# Fitting a minibinder to the charged and nonpolar surfaces of guanylate kinase

How does a small helical protein settle into a site that is crowded with charge and bordered by greasy side chains? Charged groups must give up water to meet their partners, while nonpolar groups need a close fit. That is the problem posed by our target, guanylate kinase from flowering plants (Mesangiospermae).

Here is the target: MTRRFSCALARAPSLVRGRPFPPRAAPATPPASRPPPGRLMSSSSAGWQHASRPPPPPPSHPGAEKDQLFRGLEAALGTTFSSEPLAPPPQPMILVISGPSGVGKDAVIKRLQEEREEMHFVVTATSRAKRPGEVDGKDYYFITKEEFLTMIERDELLEYALVYGEYKGIPKQQIRDYMAKGCDIVLRVDIQGAATLREILGESAIFIFLVAESEEALVKRLIHRKTETSDMLLVRIATAREEVRRMQNFDYVVVNAEGKLEEAVKQVESIIDAEKAKIHKRHVNI

And here is the starting binder, 90 residues long: MTVMERVRELLGELVAHKKDEMDANGLISGQEDDDMFAAIFLYLAARAQAIIESGDLDEYYALRELLYRIFEKKPEVVQELADVILENMQ

Predicted structure:
């Protein structure tokens, strides 16, 4: 049996027509790609001599000689040399970051966001109420259940779940808008959301699993929160063990060891850079 | 309603109540804790499903005891959930 955990995707008996999910402004215009400034080479390389020899003729301007050679090469080949890039144009990519709760997903994502302005970090929609200190449009898009159900009916969500009475989902239009601007997309999801996204996106996205350096380290982090009973901690540890077993469904693993956040961030960045350098890029169709 | 839809409904009530209780005590913060409760719900639902499919009584009593300890303020809902699981074990 190939069934995954299927969070019950409850269907409302009737759906209410909802509003479009509001677009977010891009966090910044990506830096324009500019060639390095052109520089005319100085032609003052002429060596002049004070000896009794006749002075040499003035040297041609070295830039003019190179321009003449360039055009001469074009003429000899019967073609023009294009200034168009030889490398394929960059294409936006989708990065899915997941891992067990407590491994520091949000810390890695925050640092990545600070270092990479050309990436858009997707804001999830939720039907739960906003808590004090949360900011609508930053932490989540806080919408009503009726609005969420309307988005489901209109096929406006890439992925969604109903878990213990709360809807959560990823708006498709947010992804389309930012990809159209040339931004890479980062999706922060739990392990079940990552499984769903793998089914939907297949090989068109890159899946990174964040993990602690060891089970001992993860357990020590859970204990240090000091907010849970031992029964809850046992369930959390059992849950984390099940979540770690899902690592093999991902493309890459990154260890976020205690005190080594920057190494983990650099490893994620190396994966992004390598994927963007591939000749045969992943095709994304949202 | 299917058996697992009923199981998820009852378990969802338990987890939501526990989350609200911890939220009221200032113990919930941010998306990381939302992820935690979703993962706990899915883990417990998967255990219940496996018990129903296997008919493993030792696992049933282990899960039932755990549910009473975690959801100690909702023993009537725990009892109803345990009854649904037991009545439908293969």
């Amino acid at each position: 049996m190939t069934r995954r955990f299927s969070c019950a995707l409850a269907r409302a008996p009737s759906l209410v027509r909802g509003r479009p999910f509001p677009p977010r402004a891009a966090p910044a215009t990506p830096p324009a790609s500019r060639p390095p400034p052109g520089r005319l080479m100085s032609s003052s390389s002429a060596g002049w001599q004070h000896a009794s020899r006749p002075p040499p003729p003035p040297p041609s301007h070295p830039g003019a000689e190179k321009d003449q050679l360039f055009r001469g090469l074009e003429a000899a080949l019967g073609t023009t040399f294009s200034s168009e890039p030889l490398a394929p144009p960059p294409q936006p990519m989708i990065l899915v970051i997941s891992g067990p709760s407590g491994v520091g997903k949000d810390a890695v994502i925050k640092r990545l966001q600070e270092e990479r302005e050309e990436m858009h970090f997707v804001v999830t929609a939720t039907s739960r109420a906003k808590r004090p200190g949360e900011v609508d449009g930053k932490d989540y898009y806080f919408i009503t259940k009726e609005e969420f159900l309307t988005m489901i009916e209109r096929d406006e969500l890439l992925e969604y779940a109903l878990v213990y009475g709360e809807y959560k989902g990823i708006p498709k239009q947010q992804i389309r808008d930012y990809m159209a601007k040339g931004c890479d997309i980062v999706l922060r999801v739990d392990i079940q959301g990552a499984a769903t996204l793998r089914e939907i996106l297949g090989e068109s996205a890159i899946f990174i699993f964040l993990v602690a350096e060891s089970e001992e380290a993860l357990v020590k982090r859970l204990i240090h929160r000091k907010t849970e009973t031992s029964d809850m901690l046992l369930v959390r540890i059992a849950t984390a063990r099940e979540e770690v077993r899902r690592m093999q469904n991902f493309d890459y693993v990154v260890v976020n060891a205690e005190g080594k956040l920057e190494e983990a961030v650099k490893q994620v960045e190396s994966i992004i850079d390598a994927e963007k350098a591939k000749i045969h890029k992943r095709h994304v169709n949202i | 309603m299917t058996v697992m839809e009923r199981v998820r409904e009852l378990l969802g009530e338990l987890v939501a109540h526990k989350k609200d209780e911890m939220d009221a005590n200032g113990l919930i913060s941010g998306q990381e804790d939302d992820d935690m409760f979703a993962a706990i719900f899915l883990y417990l639902a998967a255990r219940a499903q496996a018990i129903i499919e296997s008919g493993d009584l030792d696992e049933y009593y282990a899960l039932r005891e755990l549910l009473y300890r975690i959801f100690e303020k909702k023993p009537e809902v725990v009892q109803e959930l345990a009854d649904v699981i037991l009545e439908n074990m293969q």

All the structures and binding outcomes here come from computation, not measurement. Residues numbered above 100 belong to the target, and every change is made in the binder.

At the outset, the binder's second helix supplies most of the contacts. Its Asp33, Asp34 and Asp35 pair with the target's basic residues, while its later, nonpolar turns meet Val163, Tyr164 and the helix around Val235. We compare each variant with the incumbent, the best design so far.

## p.Asp33Glu and p.Ala38Val

We enlarge two side chains in helix 2, and predicted binding stays about the same. Glu33 loses the aspartate's salt bridge to target Arg225 and only grazes Arg131, while Val38 rests against Val163, which alanine scarcely reached. A loss and a gain may be cancelling.

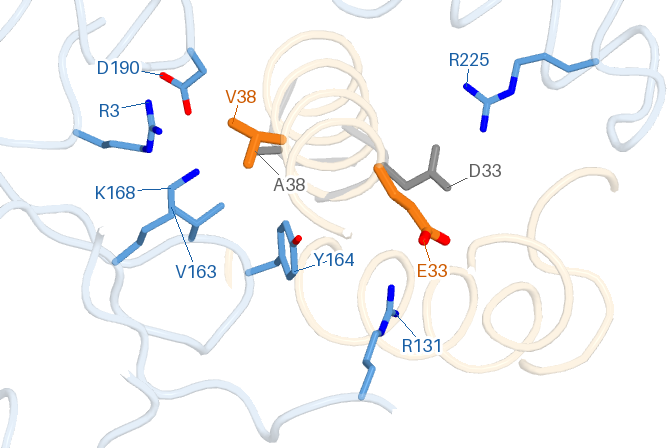
The changes p.Asp33Glu and p.Ala38Val, with old side chains in gray, new ones in orange, and target residues including Arg131, Val163 and Arg225 in blue. The close-ups each come from a single predicted structure, whose polar contacts are dashed; the text counts only contacts that most of the models share.

## p.Asp34Thr and p.Leu66Ala

This variant is expected to be a much weaker binder. In helix 2, threonine gives up Asp34's salt bridges to target Arg128 and Arg131 and its hydrogen bond to Tyr140. In helix 3, alanine cannot reach Val235 as leucine did. Polar and nonpolar contacts disappear together, so we cannot divide the blame.

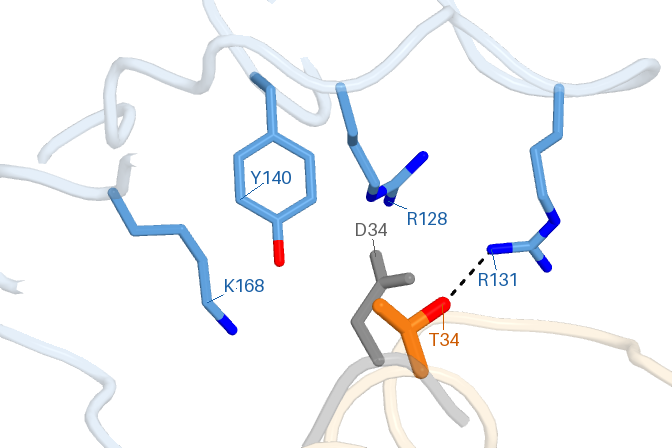
The change p.Asp34Thr beside target Arg128, Arg131 and Tyr140.

## p.Ala16Gly and p.Asp34Leu

Here the predicted effect is neutral. Position 16, in helix 1, brushes target Tyr164 either way. Leu34 forfeits the aspartate's salt bridges and hydrogen bond but lies against Arg131, and binder Gln31 gains a hydrogen bond to Tyr140. Apparently the charge at 34 can be spared when other contacts compensate.

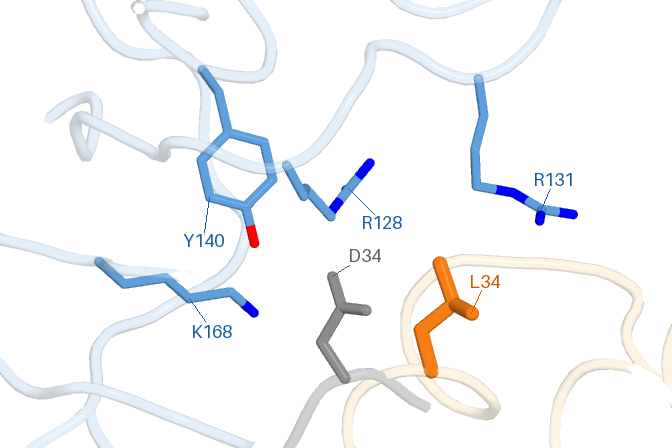
The change p.Asp34Leu with target Arg128, Arg131 and Tyr140.

## p.Arg8Met, p.Gln31Tyr and p.Glu32Tyr

Together, these are expected to give a weaker binder. Binder Met8, in helix 1, hardly meets the target. The tyrosines, early in helix 2, find new packing and hydrogen bonds to Arg188 and Arg236, but the original bonds to the backbone of Asp139 and Gly102 vanish, as does binder Asp35's bridge to Lys168. Bulky rings may be poor substitutes for that polar network.

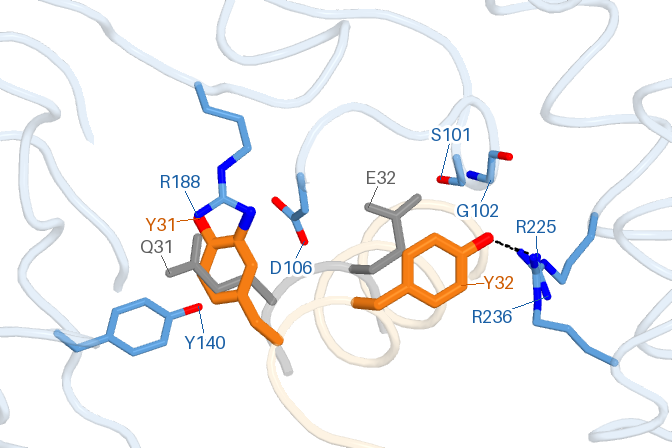
The changes p.Gln31Tyr and p.Glu32Tyr among target Gly102, Tyr140, Arg188 and Arg236.

## p.Gly30Tyr and p.Ala39Ser

This pair leaves the prediction essentially unchanged. From the binder's loop, Tyr30 leans on target Arg131 and Glu134 and hydrogen-bonds to the backbone of Pro132. In helix 2, Ser39 bonds to Glu243. Both positions had only faint contact before, so notice that added contacts need not mean added predicted affinity.

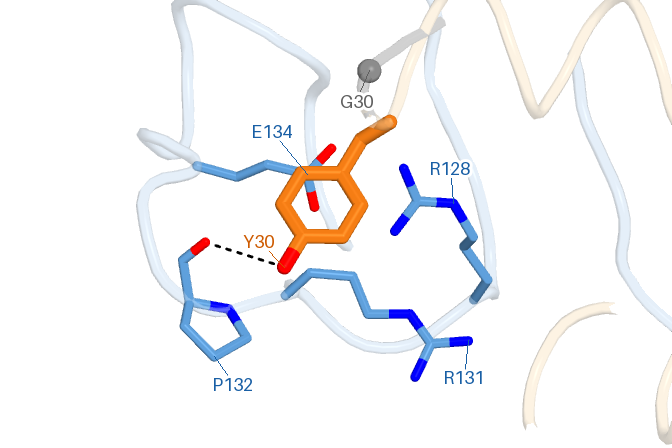
The change p.Gly30Tyr near target Arg131, Pro132 and Glu134.

## p.Gln31Asp and p.Met36Ile

The predicted effect of these helix 2 changes is negative. Asp31 trades a hydrogen bond to the backbone of target Asp139 for salt bridges to Arg128 and Arg131, but also approaches the like-charged Glu134. Ile36 keeps methionine's contact with Arg236 and adds Ser101. Meanwhile, binder Lys19 leaves Tyr164. The repulsion and lost contacts may outweigh the new bridges.

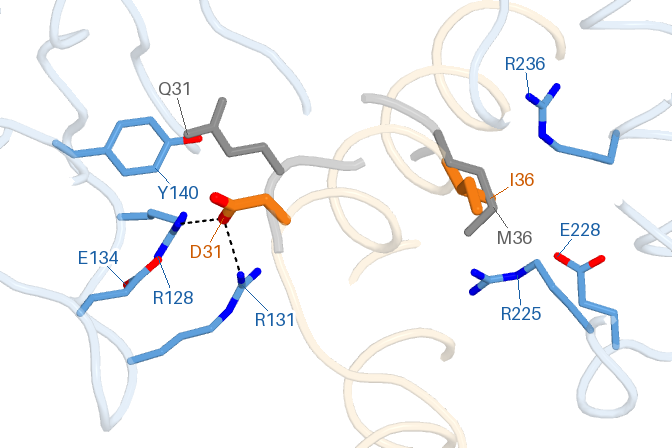
The changes p.Gln31Asp and p.Met36Ile with target Arg128, Arg131, Glu134 and Arg236.

## p.Asp23Met and p.Leu27Ala

We expect this variant to bind about as well as the incumbent. Met23, in helix 1, replaces a salt bridge to target Arg131 with packing against the same residue, and Ala27, in the loop, lets go of Thr227. Neither original interaction seems indispensable.

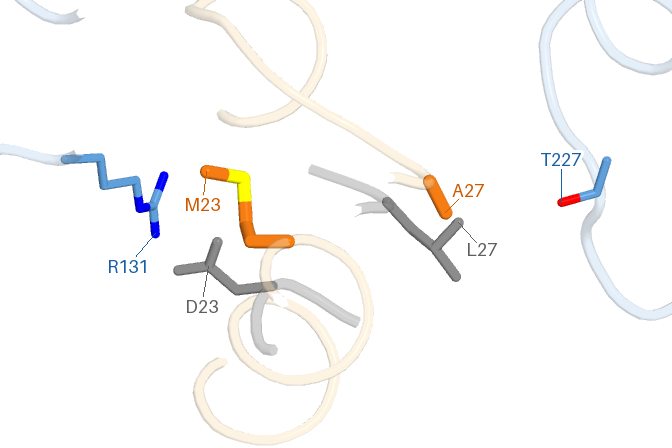
The changes p.Asp23Met and p.Leu27Ala with target Arg131 and Thr227.

## p.Met36Leu, p.Phe37Ile and p.Leu66Phe

Exchanging these nonpolar residues in helices 2 and 3 is expected to make a weaker binder. They keep their respective target partners, Arg236, Tyr164 and Val235, and Leu36 adds Ser101. Those contacts do not explain the decline, though binder Lys19 does lose its bonds to Tyr164 and Glu166.

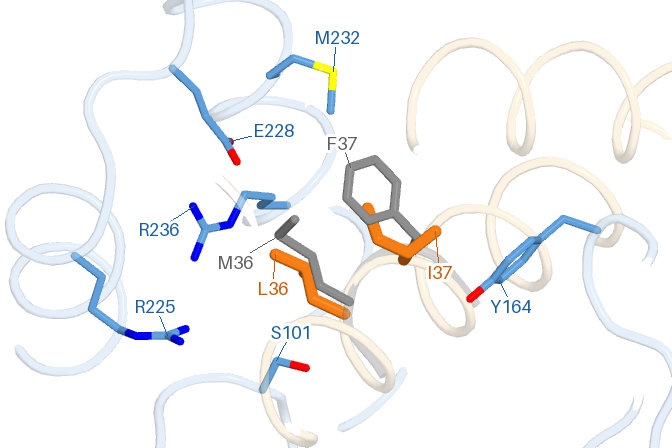
The changes p.Met36Leu and p.Phe37Ile near target Ser101, Tyr164 and Arg236.

## p.Asp35Trp and p.Met36Tyr

With two aromatic rings added to helix 2, predicted binding holds level. Trp35 surrenders salt bridges to target Lys168 and Arg188 and instead spreads across Lys105, Arg188, Val189 and Asp190. Tyr36 retains Arg236 and reaches Glu228 and Met232. Broader packing, and removing an acid from beside Asp190, may repay the lost bridges.

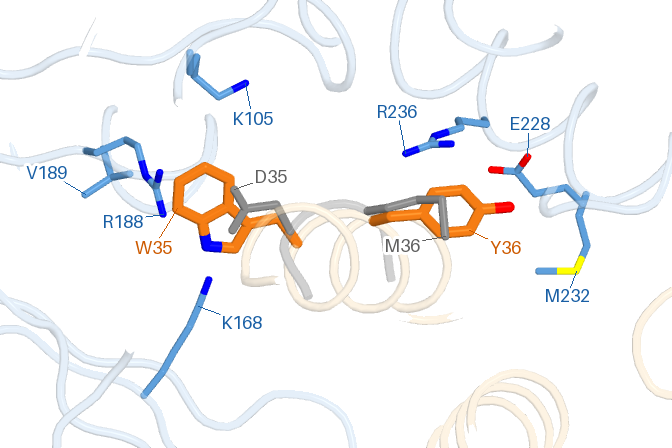
The changes p.Asp35Trp and p.Met36Tyr among target Lys105, Arg188, Met232 and Arg236.

## p.Ala16Ser, p.Ile28Trp and p.Tyr43Phe

These make no appreciable difference to the prediction. Ser16 still only skims target Tyr164, and Trp28, in the loop, takes over isoleucine's contact with Arg131. In helix 2, Phe43 loses Glu242 but keeps Ala238 and Thr239, suggesting that the tyrosine hydroxyl is dispensable. The starting design remains our incumbent.

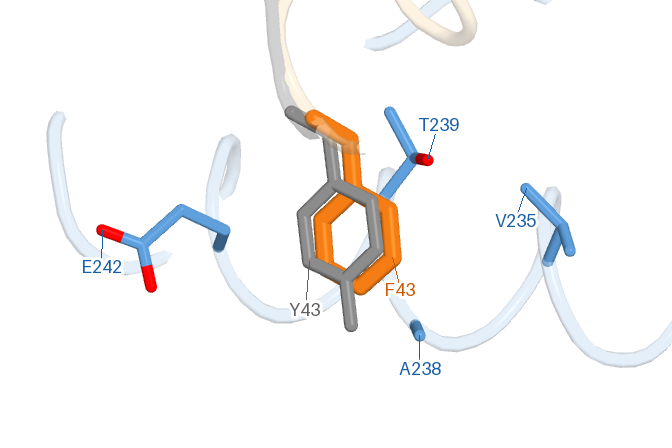
The change p.Tyr43Phe beside target Ala238, Thr239 and Glu242.

## p.Ala39Gly

We remove a single methyl group from helix 2, and the predicted effect is positive. Glycine, like alanine, makes only glancing contact with target Thr239 and Glu243, so the contacts offer no explanation. Perhaps the helix sits more comfortably with less bulk here. This variant becomes the incumbent, and Gly39 carries forward.

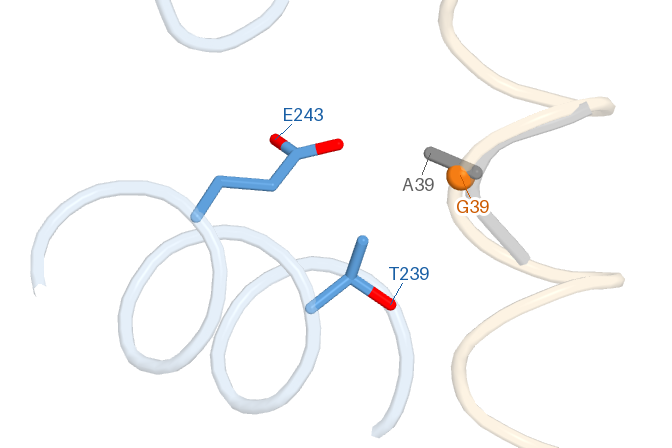
The change p.Ala39Gly opposite target Thr239 and Glu243.

## p.Lys19Glu, p.Met36Phe and p.Phe41Val

Against the new incumbent, this is expected to be a weaker binder. In helix 1, Glu19 turns repulsion from target Arg131 into a salt bridge while holding Tyr164. Phe36 adds Met232 to its Arg236 contact, and position 41 has no stable partner before or after. However, binder Asp23 loses its own bridge to Arg131, and Ile40 and Leu42 lose packing, so local gains may carry costs elsewhere.

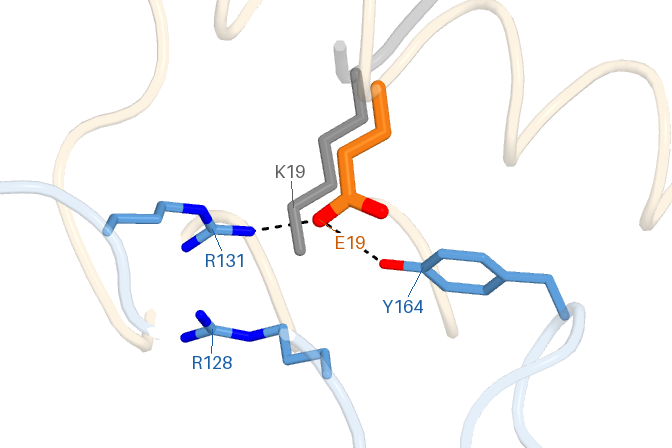
The change p.Lys19Glu with target Arg128, Arg131 and Tyr164.

## p.Glu32Leu, p.Asp34Leu and p.Ala38Ile

The predicted effect is strongly negative. Leu32 abandons glutamate's bonds to target Gly102 and Arg188, and Leu34 abandons aspartate's bonds to Arg128, Arg131 and Tyr140. Neither leucine finds firm packing, although Ile38 meets Val163. Recall that Leu34 was tolerated earlier. Removing both acids without replacement contacts may be more than this basic region accepts.

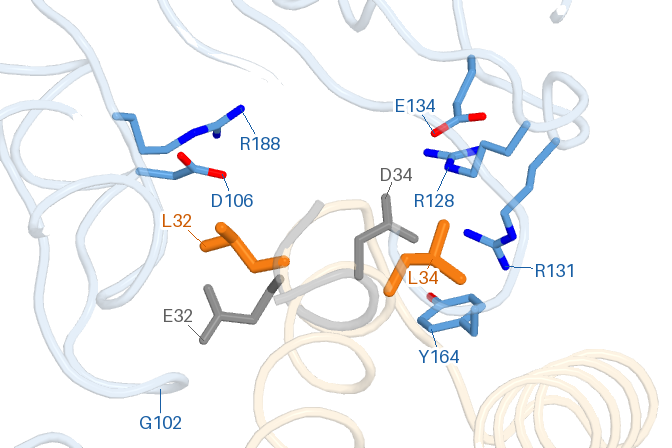
The changes p.Glu32Leu and p.Asp34Leu among target Gly102, Arg128, Arg131 and Arg188.

## p.Ala38Thr and p.Leu42Tyr

This variant is expected to be a stronger binder. Thr38 turns a faint contact with target Val163 into packing, while Tyr42, one helical turn along, takes leucine's place against Gln192. Valine and isoleucine at 38 also reached Val163, in variants that did not improve, so size alone may not suffice. Bulk bearing a hydroxyl could suit this partly polar edge. Both changes join the incumbent.

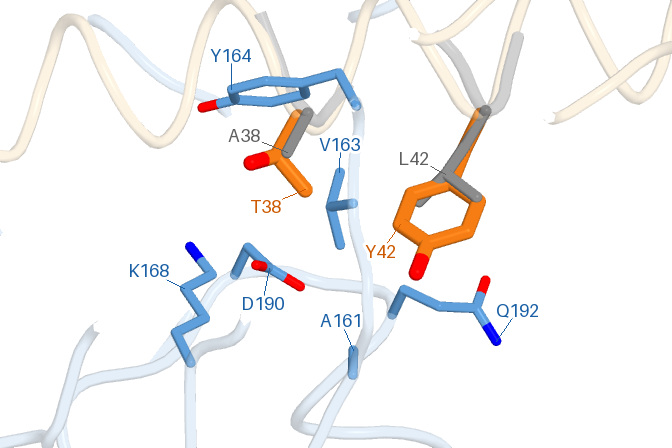
The changes p.Ala38Thr and p.Leu42Tyr beside target Val163, Tyr164 and Gln192.

## p.Asp23Tyr, p.Phe37Met and p.Ile70Val

With one change in each helix, the predicted effect is positive. Tyr23 lies against target Arg131 in place of a salt bridge, Met37 preserves the contact with Tyr164, and Val70 keeps Asp231 but releases Val235. Elsewhere, binder Met22 gains Met232, Leu27 gains Lys226, and Asp35 switches its bridge from Lys105 to Lys168. The benefit may lie in this overall resettling, and no single change can claim it. We keep all three.

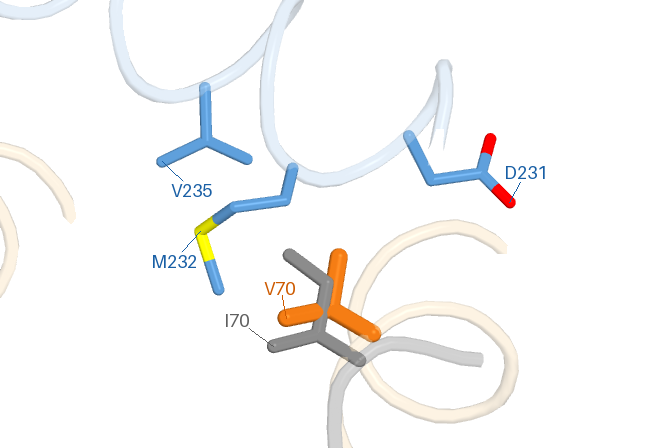
The change p.Ile70Val near target Asp231, Met232 and Val235.

## What this target wants from a binder

The best design combines p.Asp23Tyr, p.Phe37Met, p.Ala38Thr, p.Ala39Gly, p.Leu42Tyr and p.Ile70Val. It is expected to be a much stronger binder than the start, and its interface is modelled with confidence.

Here is its sequence: MTVMERVRELLGELVAHKKDEMYANGLISGQEDDDMMTGIFYYLAARAQAIIESGDLDEYYALRELLYRVFEKKPEVVQELADVILENMQ

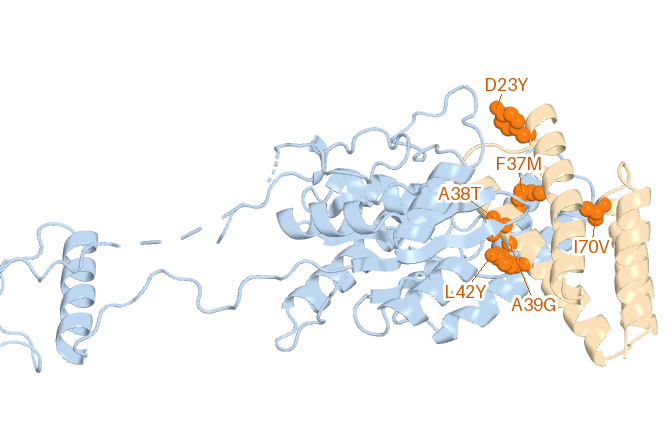
The whole complex, with the target in pale blue, the binder in pale orange, and side chains that differ from the start as orange spheres.

The predictions favor a polar, acidic beginning to the binder's second helix. Gln31 and Glu32 bond to the target's backbone, while the acids at 32 through 35 pair with Arg128, Arg131, Lys168, Arg188 and Arg225. Some of those acids can be exchanged, but the tolerated variants all gain or keep nearby packing.

Further along, the predictions favor Met36 against Arg236, Met37 against Tyr164, Thr38 and Tyr42 around Val163, and a ring at 43 against Ala238 and Thr239. Position 39 does best with glycine, the only change whose benefit is isolated. On the flanks, Tyr23 covers Arg131, and the nonpolar Ile40 and Leu66 cover Val235.

What should we avoid? Every variant that replaces Gln31, Glu32 or Leu66 is predicted to bind more weakly, as are most that replace Met36, though other changes always accompany them. Above all, the predictions favor keeping Asp34's polar contacts unless something compensates, and especially not stripping the acids at 32 and 34 together.